The target is a thioredoxin family protein from Cryobacterium, and the binder is a nanobody, numbered sequentially along its chain.

Target sequence: MTRIILLTQASCVSCEQAKIALARLALEFPLEVEEIPLGSETGRALALRHAVAFAPGVLVDGALFSYGRLPEKKLRHQLSQLVKMTGAARIGASE

Starting nanobody: QVQLVESGGGLVQPGRSLRLSCAASGYDISRRLTAWYRQAPGKQRELVASISSDGSTYYADSVKGRFTISRDNGKNTVYLQMNSLKPEDTAVYYCNVSTLDYWGQGTQVTVSS

Predicted complex (target, then binder):
Amino acid sequence: MTRIILLTQASCVSCEQAKIALARLALEFPLEVEEIPLGSETGRALALRHAVAFAPGVLVDGALFSYGRLPEKKLRHQLSQLVKMTGAARIGASE
Amino acid sequence: QVQLVESGGGLVQPGRSLRLSCAASGYDISRRLTAWYRQAPGKQRELVASISSDGSTYYADSVKGRFTISRDNGKNTVYLQMNSLKPEDTAVYYCNVSTLDYWGQGTQVTVSS
């Protein structure tokens, strides 16, 4: 299971694209997606800690993956490697 | 522990409406991306609609204009209002409230004369 934190802000097209991409990836991988506004106390702290310059900030299991956009193909590849290494079952494929 | 319970499915005639509910317990949906998915017989599960913590929504082209996703944070529940139902909407509907590796039982929607 992979924990995603999405750091967002209002009126952010790239943030909306990231949300759609994550909803699509949740069909393929076990994801937990938490959205945190960059303007919130928690969001500002995470942005400073991880040097997130622009929304959306994308953290994967506590590490910065990208900011400014979510590269869906690159994230899919990384999630595929994590599943192989951990042996985690795919969401929606647990029969 | 986190639990999701889908409900509101049924057998209806084309053109009718249904309202699906996804009641969450064990965590707060107000900070989560929540989505409805569906799986028709012989097909892959597909994204239908999503609602983010700030209230922004997305709809698949096949349901845009007919389905509306909404959230009641006080009841920790996400809804899918399905209007003008078509036979093609027949599927098991699942919600996912960013729950880890659990896809509930779903709720069956059957649209048939």
């Amino acid at each position: 299971m992979t924990r995603i934190i999405l750091l967002t802000q209002a009126s952010c097209v790239s943030c909306e694209q990231a949300k759609i991409a994550l909803a699509r990836l949740a069909l393929e991988f076990p994801l937990e997606v938490e959205e945190i506004p960059l303007g919130s106390e928690t969001g500002r702290a995470l942005a400073l800690r991880h040097a997130v310059a622009f929304a959306p900030g994308v953290l994967v299991d506590g590490a910065l993956f990208s900011y400014g956009r979510l590269p869906e193909k690159k994230l899919r590849h990384q999630l595929s490697q994590l599943v192989k290494m951990t042996g985690a079952a795919r969401i929606g494929a647990s029969e | 522990q986190v639990q999701l319970v889908e409900s509101g499915g049924g057998l209806v005639q084309p053109g009718r409406s249904l309202r699906l509910s996804c009641a969450a317990s064990g965590y707060d949906i107000s900070r989560r991306l929540t989505a409805w998915y569906r799986q028709a017989p012989g097909k892959q599960r597909e994204l239908v609609a999503s609602i983010s913590s700030d209230g922004s929504t997305y709809y698949a082209d096949s349901v845009k204009g007919r389905f509306t996703i909404s959230r009641d944070n006080g009841k920790n529940t996400v809804y899918l209002q399905m209007n003008s139902l078509k036979p093609e909407d027949t599927a098991v509907y699942y919600c996912n409230v960013s729950t880890l590796d659990y896809w509930g039982q779903g709720t069956q929607v059957t649209v048939s004369s």

The site comprises a target helix, bearing Glu16, Lys19, Ile20, Ala23 and Leu27, and the neighbouring strand from Leu31 to Glu35. All structures and changes in binding described here are computed rather than measured. Each variant is compared with the baseline, the best design up to that point.

## Variant 1: Arg32 and Tyr58

With isoleucine in place of Arg32 and lysine in place of Tyr58, the predicted change in binding is a large decrease. No reliable pose emerges. Arg32 in CDR1 forms a salt bridge with the target's Glu32, and Tyr58 in CDR2 packs against its Ile20; either loss could matter.

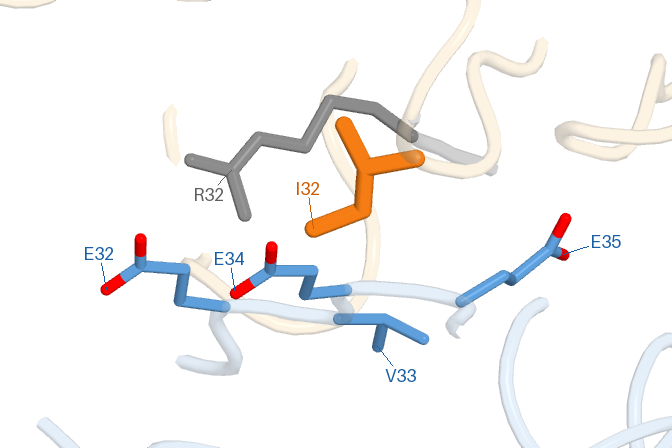
Isoleucine 32, laid onto the earlier pose near target Glu32 and Glu34, with the old side chain gray, the new one orange and target residues blue. The close-ups each come from a single predicted structure, whose polar contacts are dashed; the text goes by what most predictions agree on, which may be fewer bonds.

## Variant 2: Leu33 and Ser53

By the model's reckoning, tyrosine in place of Leu33 with aspartate in place of Ser53 makes a much weaker binder, of uncertain placement. Leu33 lies against the target's Lys19, Ala23 and Val33, where a ring may not fit. Ser53 hydrogen-bonds to the target's Glu35, which might repel aspartate.

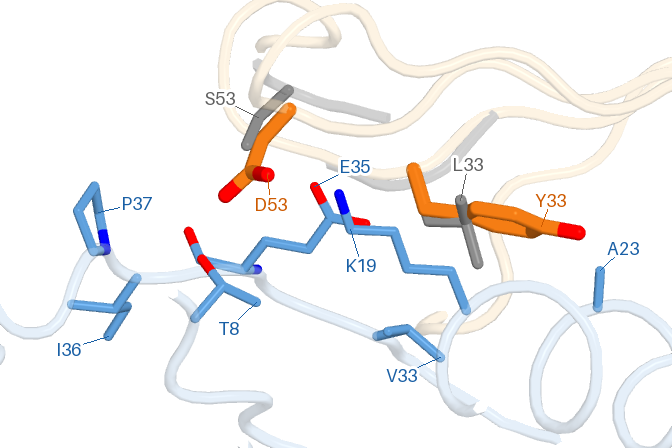
Tyrosine 33 and aspartate 53, laid onto the earlier pose near target Lys19, Ala23, Val33 and Glu35.

## Variant 3: Ser56

Glycine in place of Ser56 weakens predicted binding. The CDR2 serine hydrogen-bonds to the target's Glu16 and Lys19, whereas glycine merely grazes Glu16, suggesting that the hydroxyl is useful. The binder's Leu33 also loses its packing against target Val33.

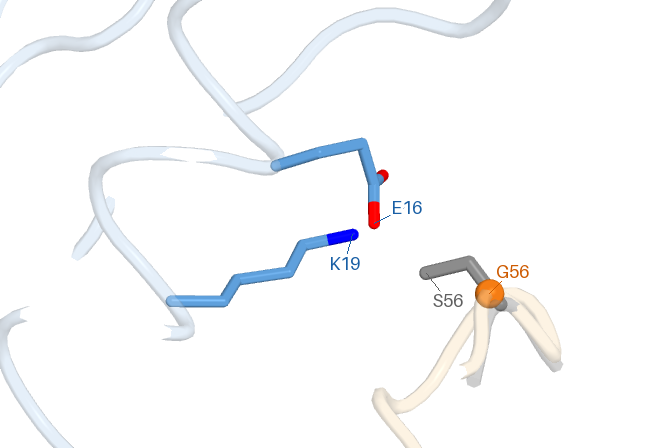
Glycine 56 with target Glu16 and Lys19.

## Variant 4: Ser98 and Leu100

For alanine in place of Ser98 and proline in place of Leu100, the prediction is a large decrease in binding, without a dependable pose. In the baseline, Ser98 rests against the target's Glu32, and Leu100 skims its Met1 and Pro30. These modest CDR3 contacts do not explain the drop.

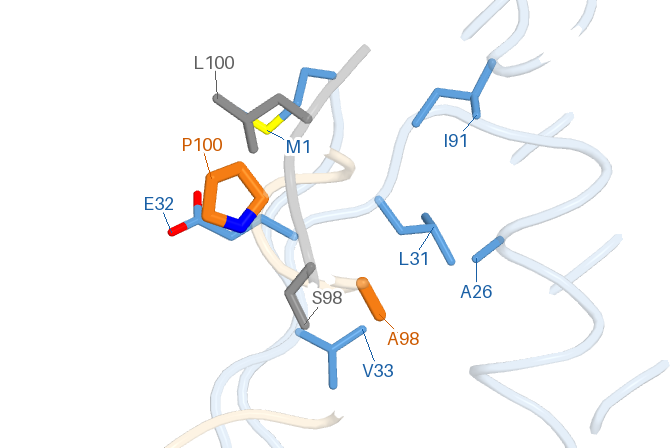
Alanine 98 and proline 100, laid onto the earlier pose near target Met1, Leu31 and Glu32.

## Variant 5: Ser56 and Asp101

The variant with aspartate in place of Ser56 and glycine in place of Asp101 is modelled as a weaker binder. Asp56 gains a salt bridge to the target's Lys19 but sits near the like-charged Glu16, which may offset it. Position 101 stays marginal, and the binder's Leu33 again leaves target Val33.

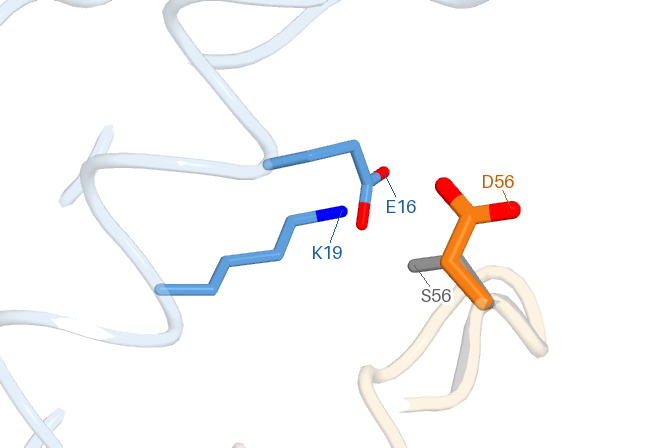
Aspartate 56 with target Glu16 and Lys19.

## Variant 6: Tyr58

What alanine in place of Tyr58 does to predicted binding is weaken it greatly. No trustworthy pose remains. A methyl group presumably cannot cover the target's Ile20 as the ring does.

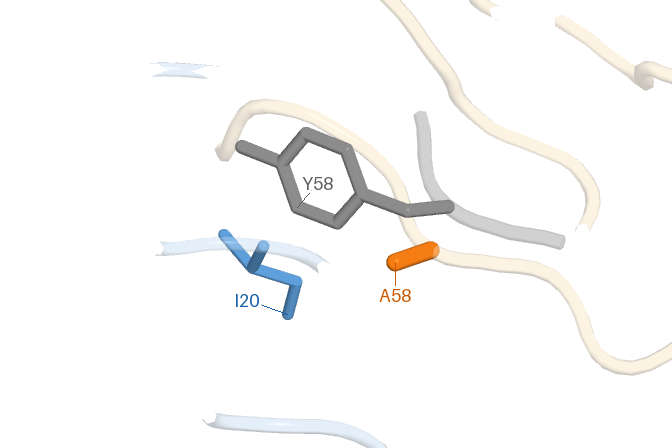
Alanine 58 with target Ile20.

## Variant 7: Tyr58

Isoleucine in place of Tyr58 brings a large predicted decrease, again with no settled pose. Hydrophobicity alone thus seems insufficient beside the target's Ile20; the ring's reach or flat face may be needed.

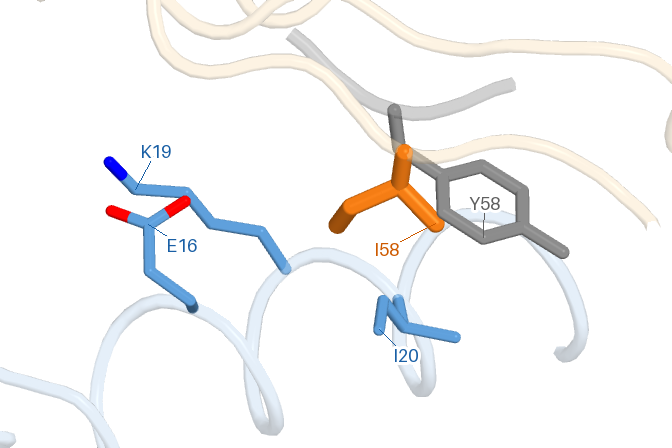
Isoleucine 58 with target Glu16, Lys19 and Ile20.

## Variant 8: Arg32

By the model's reckoning, tyrosine in place of Arg32 gives a far weaker binder that cannot be placed reliably. Arginine pairs with the target's Glu32 and packs against its Glu34, and a neutral ring probably suits this acidic stretch less well.

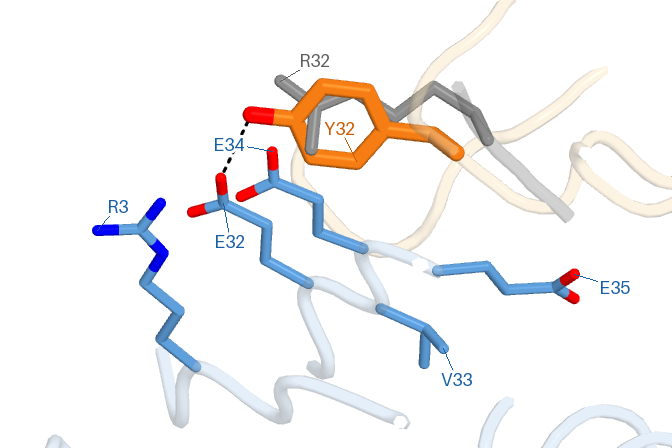
Tyrosine 32 with target Glu32, Val33 and Glu34.

## Variant 9: Arg32 and Ser98

Lysine in place of Arg32 with proline in place of Ser98 greatly weakens predicted binding. The pose is unresolved. Both original residues contact the target's Glu32. Lysine keeps the charge but has shorter reach, while proline restricts the backbone; their effects cannot be separated.

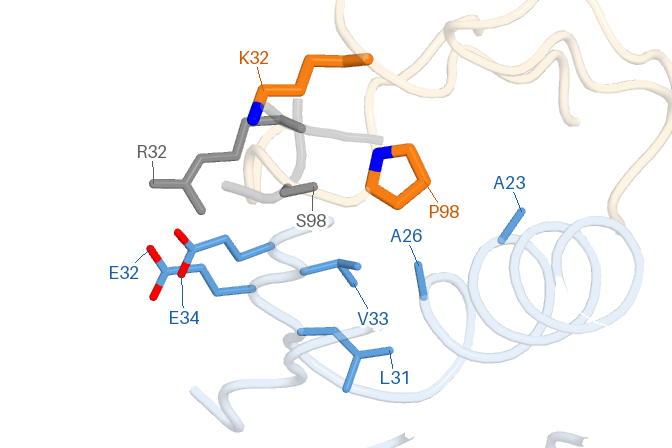
Lysine 32 and proline 98 with target Glu32, Val33 and Glu34.

## Variant 10: Ser52 and Ser53

With lysine in place of Ser52 and asparagine in place of Ser53, the computed change in binding is a large decrease, and no convincing pose is found. The serines hydrogen-bond to the target's Lys19 and Glu35, respectively. Charge repulsion from Lys19, or crowding by either larger side chain, may be responsible.

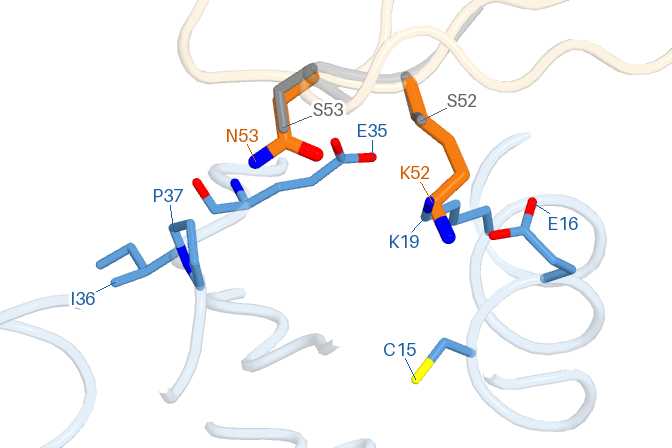
Lysine 52 and asparagine 53, laid onto the earlier pose near target Lys19 and Glu35.

## Variant 11: Thr99 and Asp101

The model rates the variant with serine in place of Thr99 and proline in place of Asp101 a stronger binder, and it becomes the baseline. The old residues only brush the target's Leu31 and Pro30. Now Ser99 packs against its Ala26, Leu31 and Val33, and Pro101 against its Met1 and Pro30. The binder's Ser98 gains a backbone hydrogen bond to target Val33.

Meanwhile, the binder's Arg31 and Arg32 give up their salt bridges, and Arg31 its backbone bond to target Glu35. Closer CDR3 contact apparently outweighs these losses, though neither substitution can be credited alone.

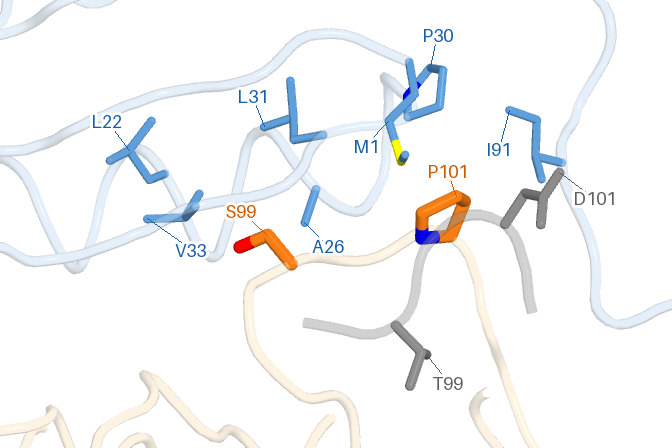
Serine 99 and proline 101 near target Met1, Ala26, Pro30 and Leu31, with the old binder laid onto the new pose.

## Variant 12: Ser99

What glycine in place of Ser99 does to predicted binding is strengthen it greatly, and it is carried forward. Serine's packing gives way to backbone hydrogen bonds from both Gly99 and Leu100 to the target's Leu31, although the binder's Trp103 loses its packing on target Leu27. Removing the side chain probably lets CDR3 pair with the target strand as in a β-sheet.

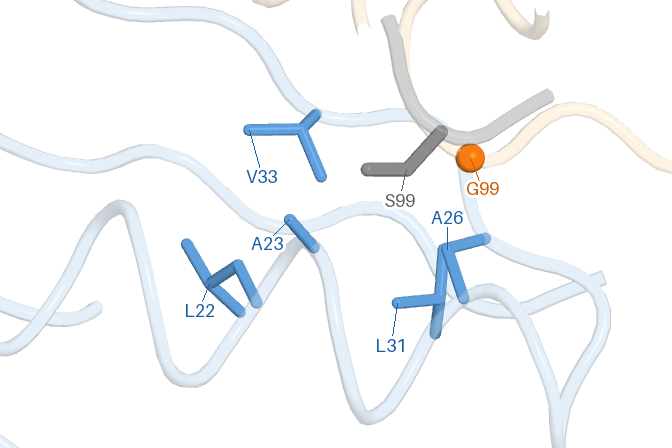
Glycine 99 with target Ala26, Leu31 and Val33.

## Variant 13: Tyr27 and Gly99

For alanine in place of Tyr27 and isoleucine in place of Gly99, the predicted change is a large decrease in binding. The hydrogen bond from Tyr27 in CDR1 to the target's Glu32 disappears, as do the backbone bonds to its Leu31 and the packing of binder Leu100 on its Glu32. Ile99 makes only glancing contact and plausibly holds the strands apart, although Ala27 may contribute.

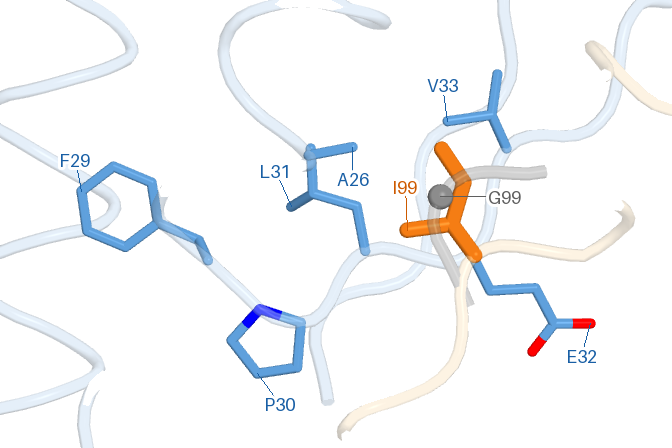
Isoleucine 99 with target Ala26, Leu31, Glu32 and Val33.

## Variant 14: Ser98

By the model's reckoning, alanine in place of Ser98 makes a weaker binder. Backbone pairing and packing with the target's Val33 survive, but the hydroxyl's hydrogen bond to the Val33 backbone is lost, the likely cause.

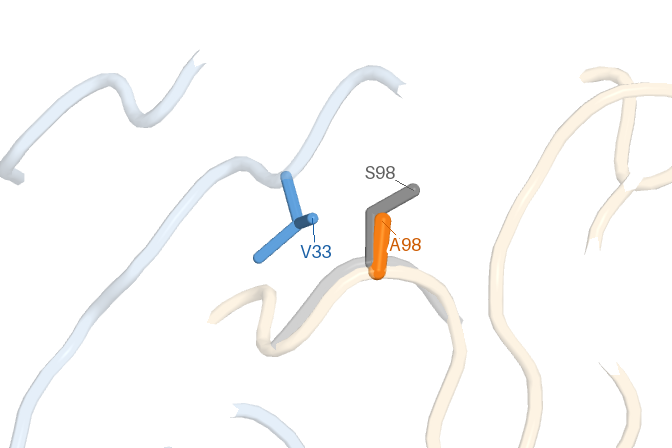
Alanine 98 with target Val33.

## Variant 15: Ser50

Isoleucine in place of Ser50 strengthens predicted binding and enters the baseline. The CDR2 serine makes no lasting contact, whereas isoleucine packs against the target's Ile20 and Ala23, probably filling a hydrophobic gap. The binder's Leu33 gains packing on target Lys19 and Glu35, and Trp103 returns to target Leu27. The binder's Asp54 loses both its salt bridge to target Lys19 and its unfavourable proximity to Glu16.

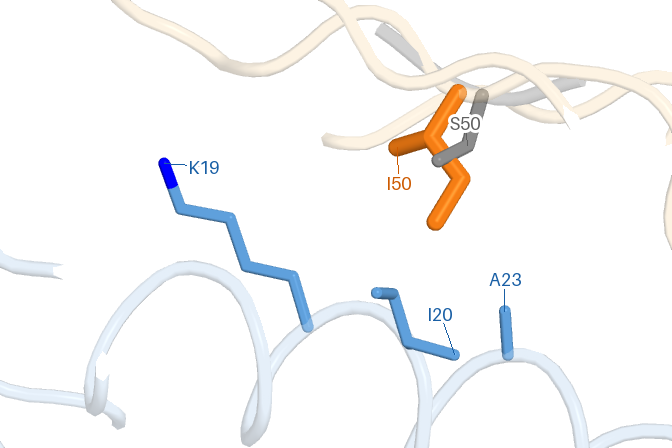
Isoleucine 50 with target Lys19, Ile20 and Ala23.

## Variant 16: Ser98

With alanine in place of Ser98, the predicted change in binding is now negligible, and serine stays. Unlike the baseline for variant 14, this one holds position 98 to the target's Val33 through the backbone alone, a bond that alanine preserves.

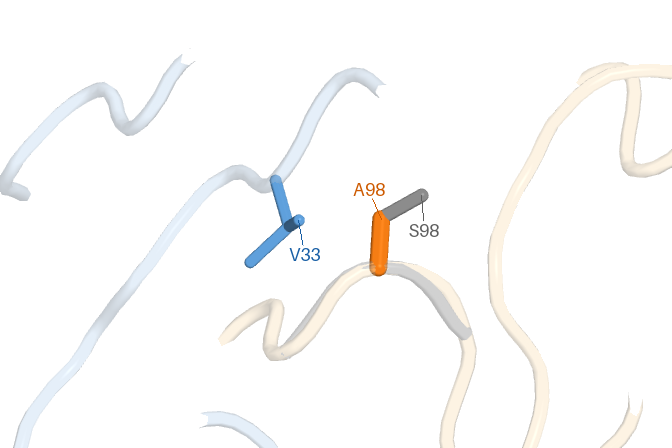
Alanine 98 with target Val33.

## Variant 17: Tyr27

The variant with alanine in place of Tyr27 is modelled as about as good a binder as the baseline, which stands. Tyrosine now only grazes the target's Glu32, so there seems little to lose. This points toward Ile99 in variant 13, though not conclusively, since Tyr27 makes a hydrogen bond in that earlier baseline.

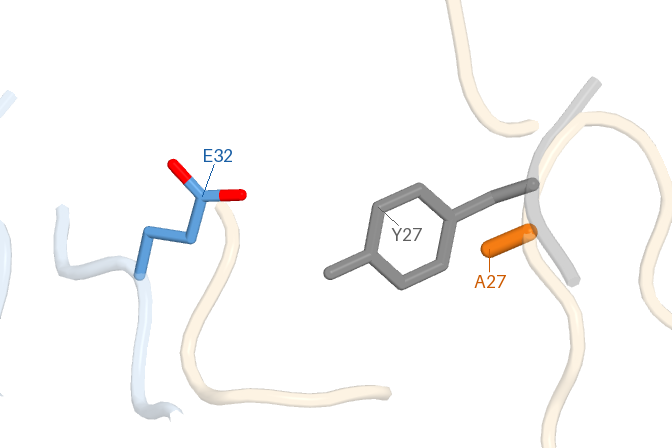
Alanine 27 with target Glu32.

## The resulting design

The best design is variant 15, which differs from the start by Ile50, Gly99 and Pro101. It is predicted to bind far more strongly, with a confidently modelled interface.

Final sequence: QVQLVESGGGLVQPGRSLRLSCAASGYDISRRLTAWYRQAPGKQRELVAIISSDGSTYYADSVKGRFTISRDNGKNTVYLQMNSLKPEDTAVYYCNVSGLPYWGQGTQVTVSS

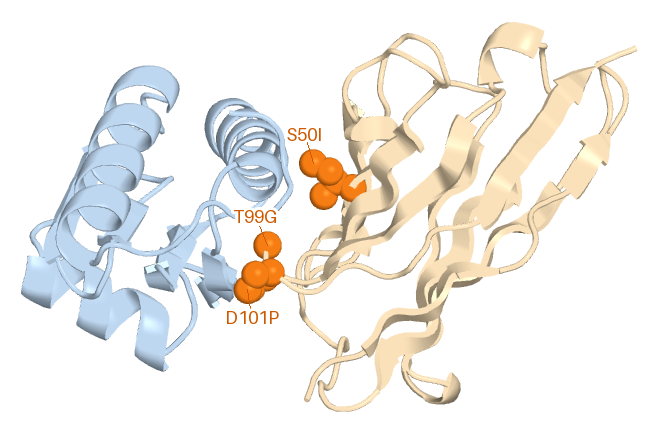
The final complex, with the target pale blue, the binder pale orange and the side chains that differ from the start as orange spheres.

## What the target wants

The predictions favor backbone pairing between binder positions 98 to 100 and the target's Leu31 and Val33. Glycine serves best of the residues tried at 99, while Pro101 packs against target Met1 and Pro30. On the helix, they favor hydrophobic cover: Ile50 and an aromatic Tyr58 over target Ile20, with framework residues Tyr37, Arg45, Leu47 and Trp103 packing around target Ala23 and Leu27. Small hydroxyl side chains at 52 and 56 suit the target's Lys19, and Ser53 and Leu33 meet its Glu35.

They disfavor bulk at 99, smaller aliphatic residues at 58 and glycine at 56. Charged replacements at 52, 53 and 56 also fare poorly, though only in paired substitutions. Arg32 resists replacement in the starting design, yet its salt bridge is absent from the final one, so the value of any contact is best judged in the current pose.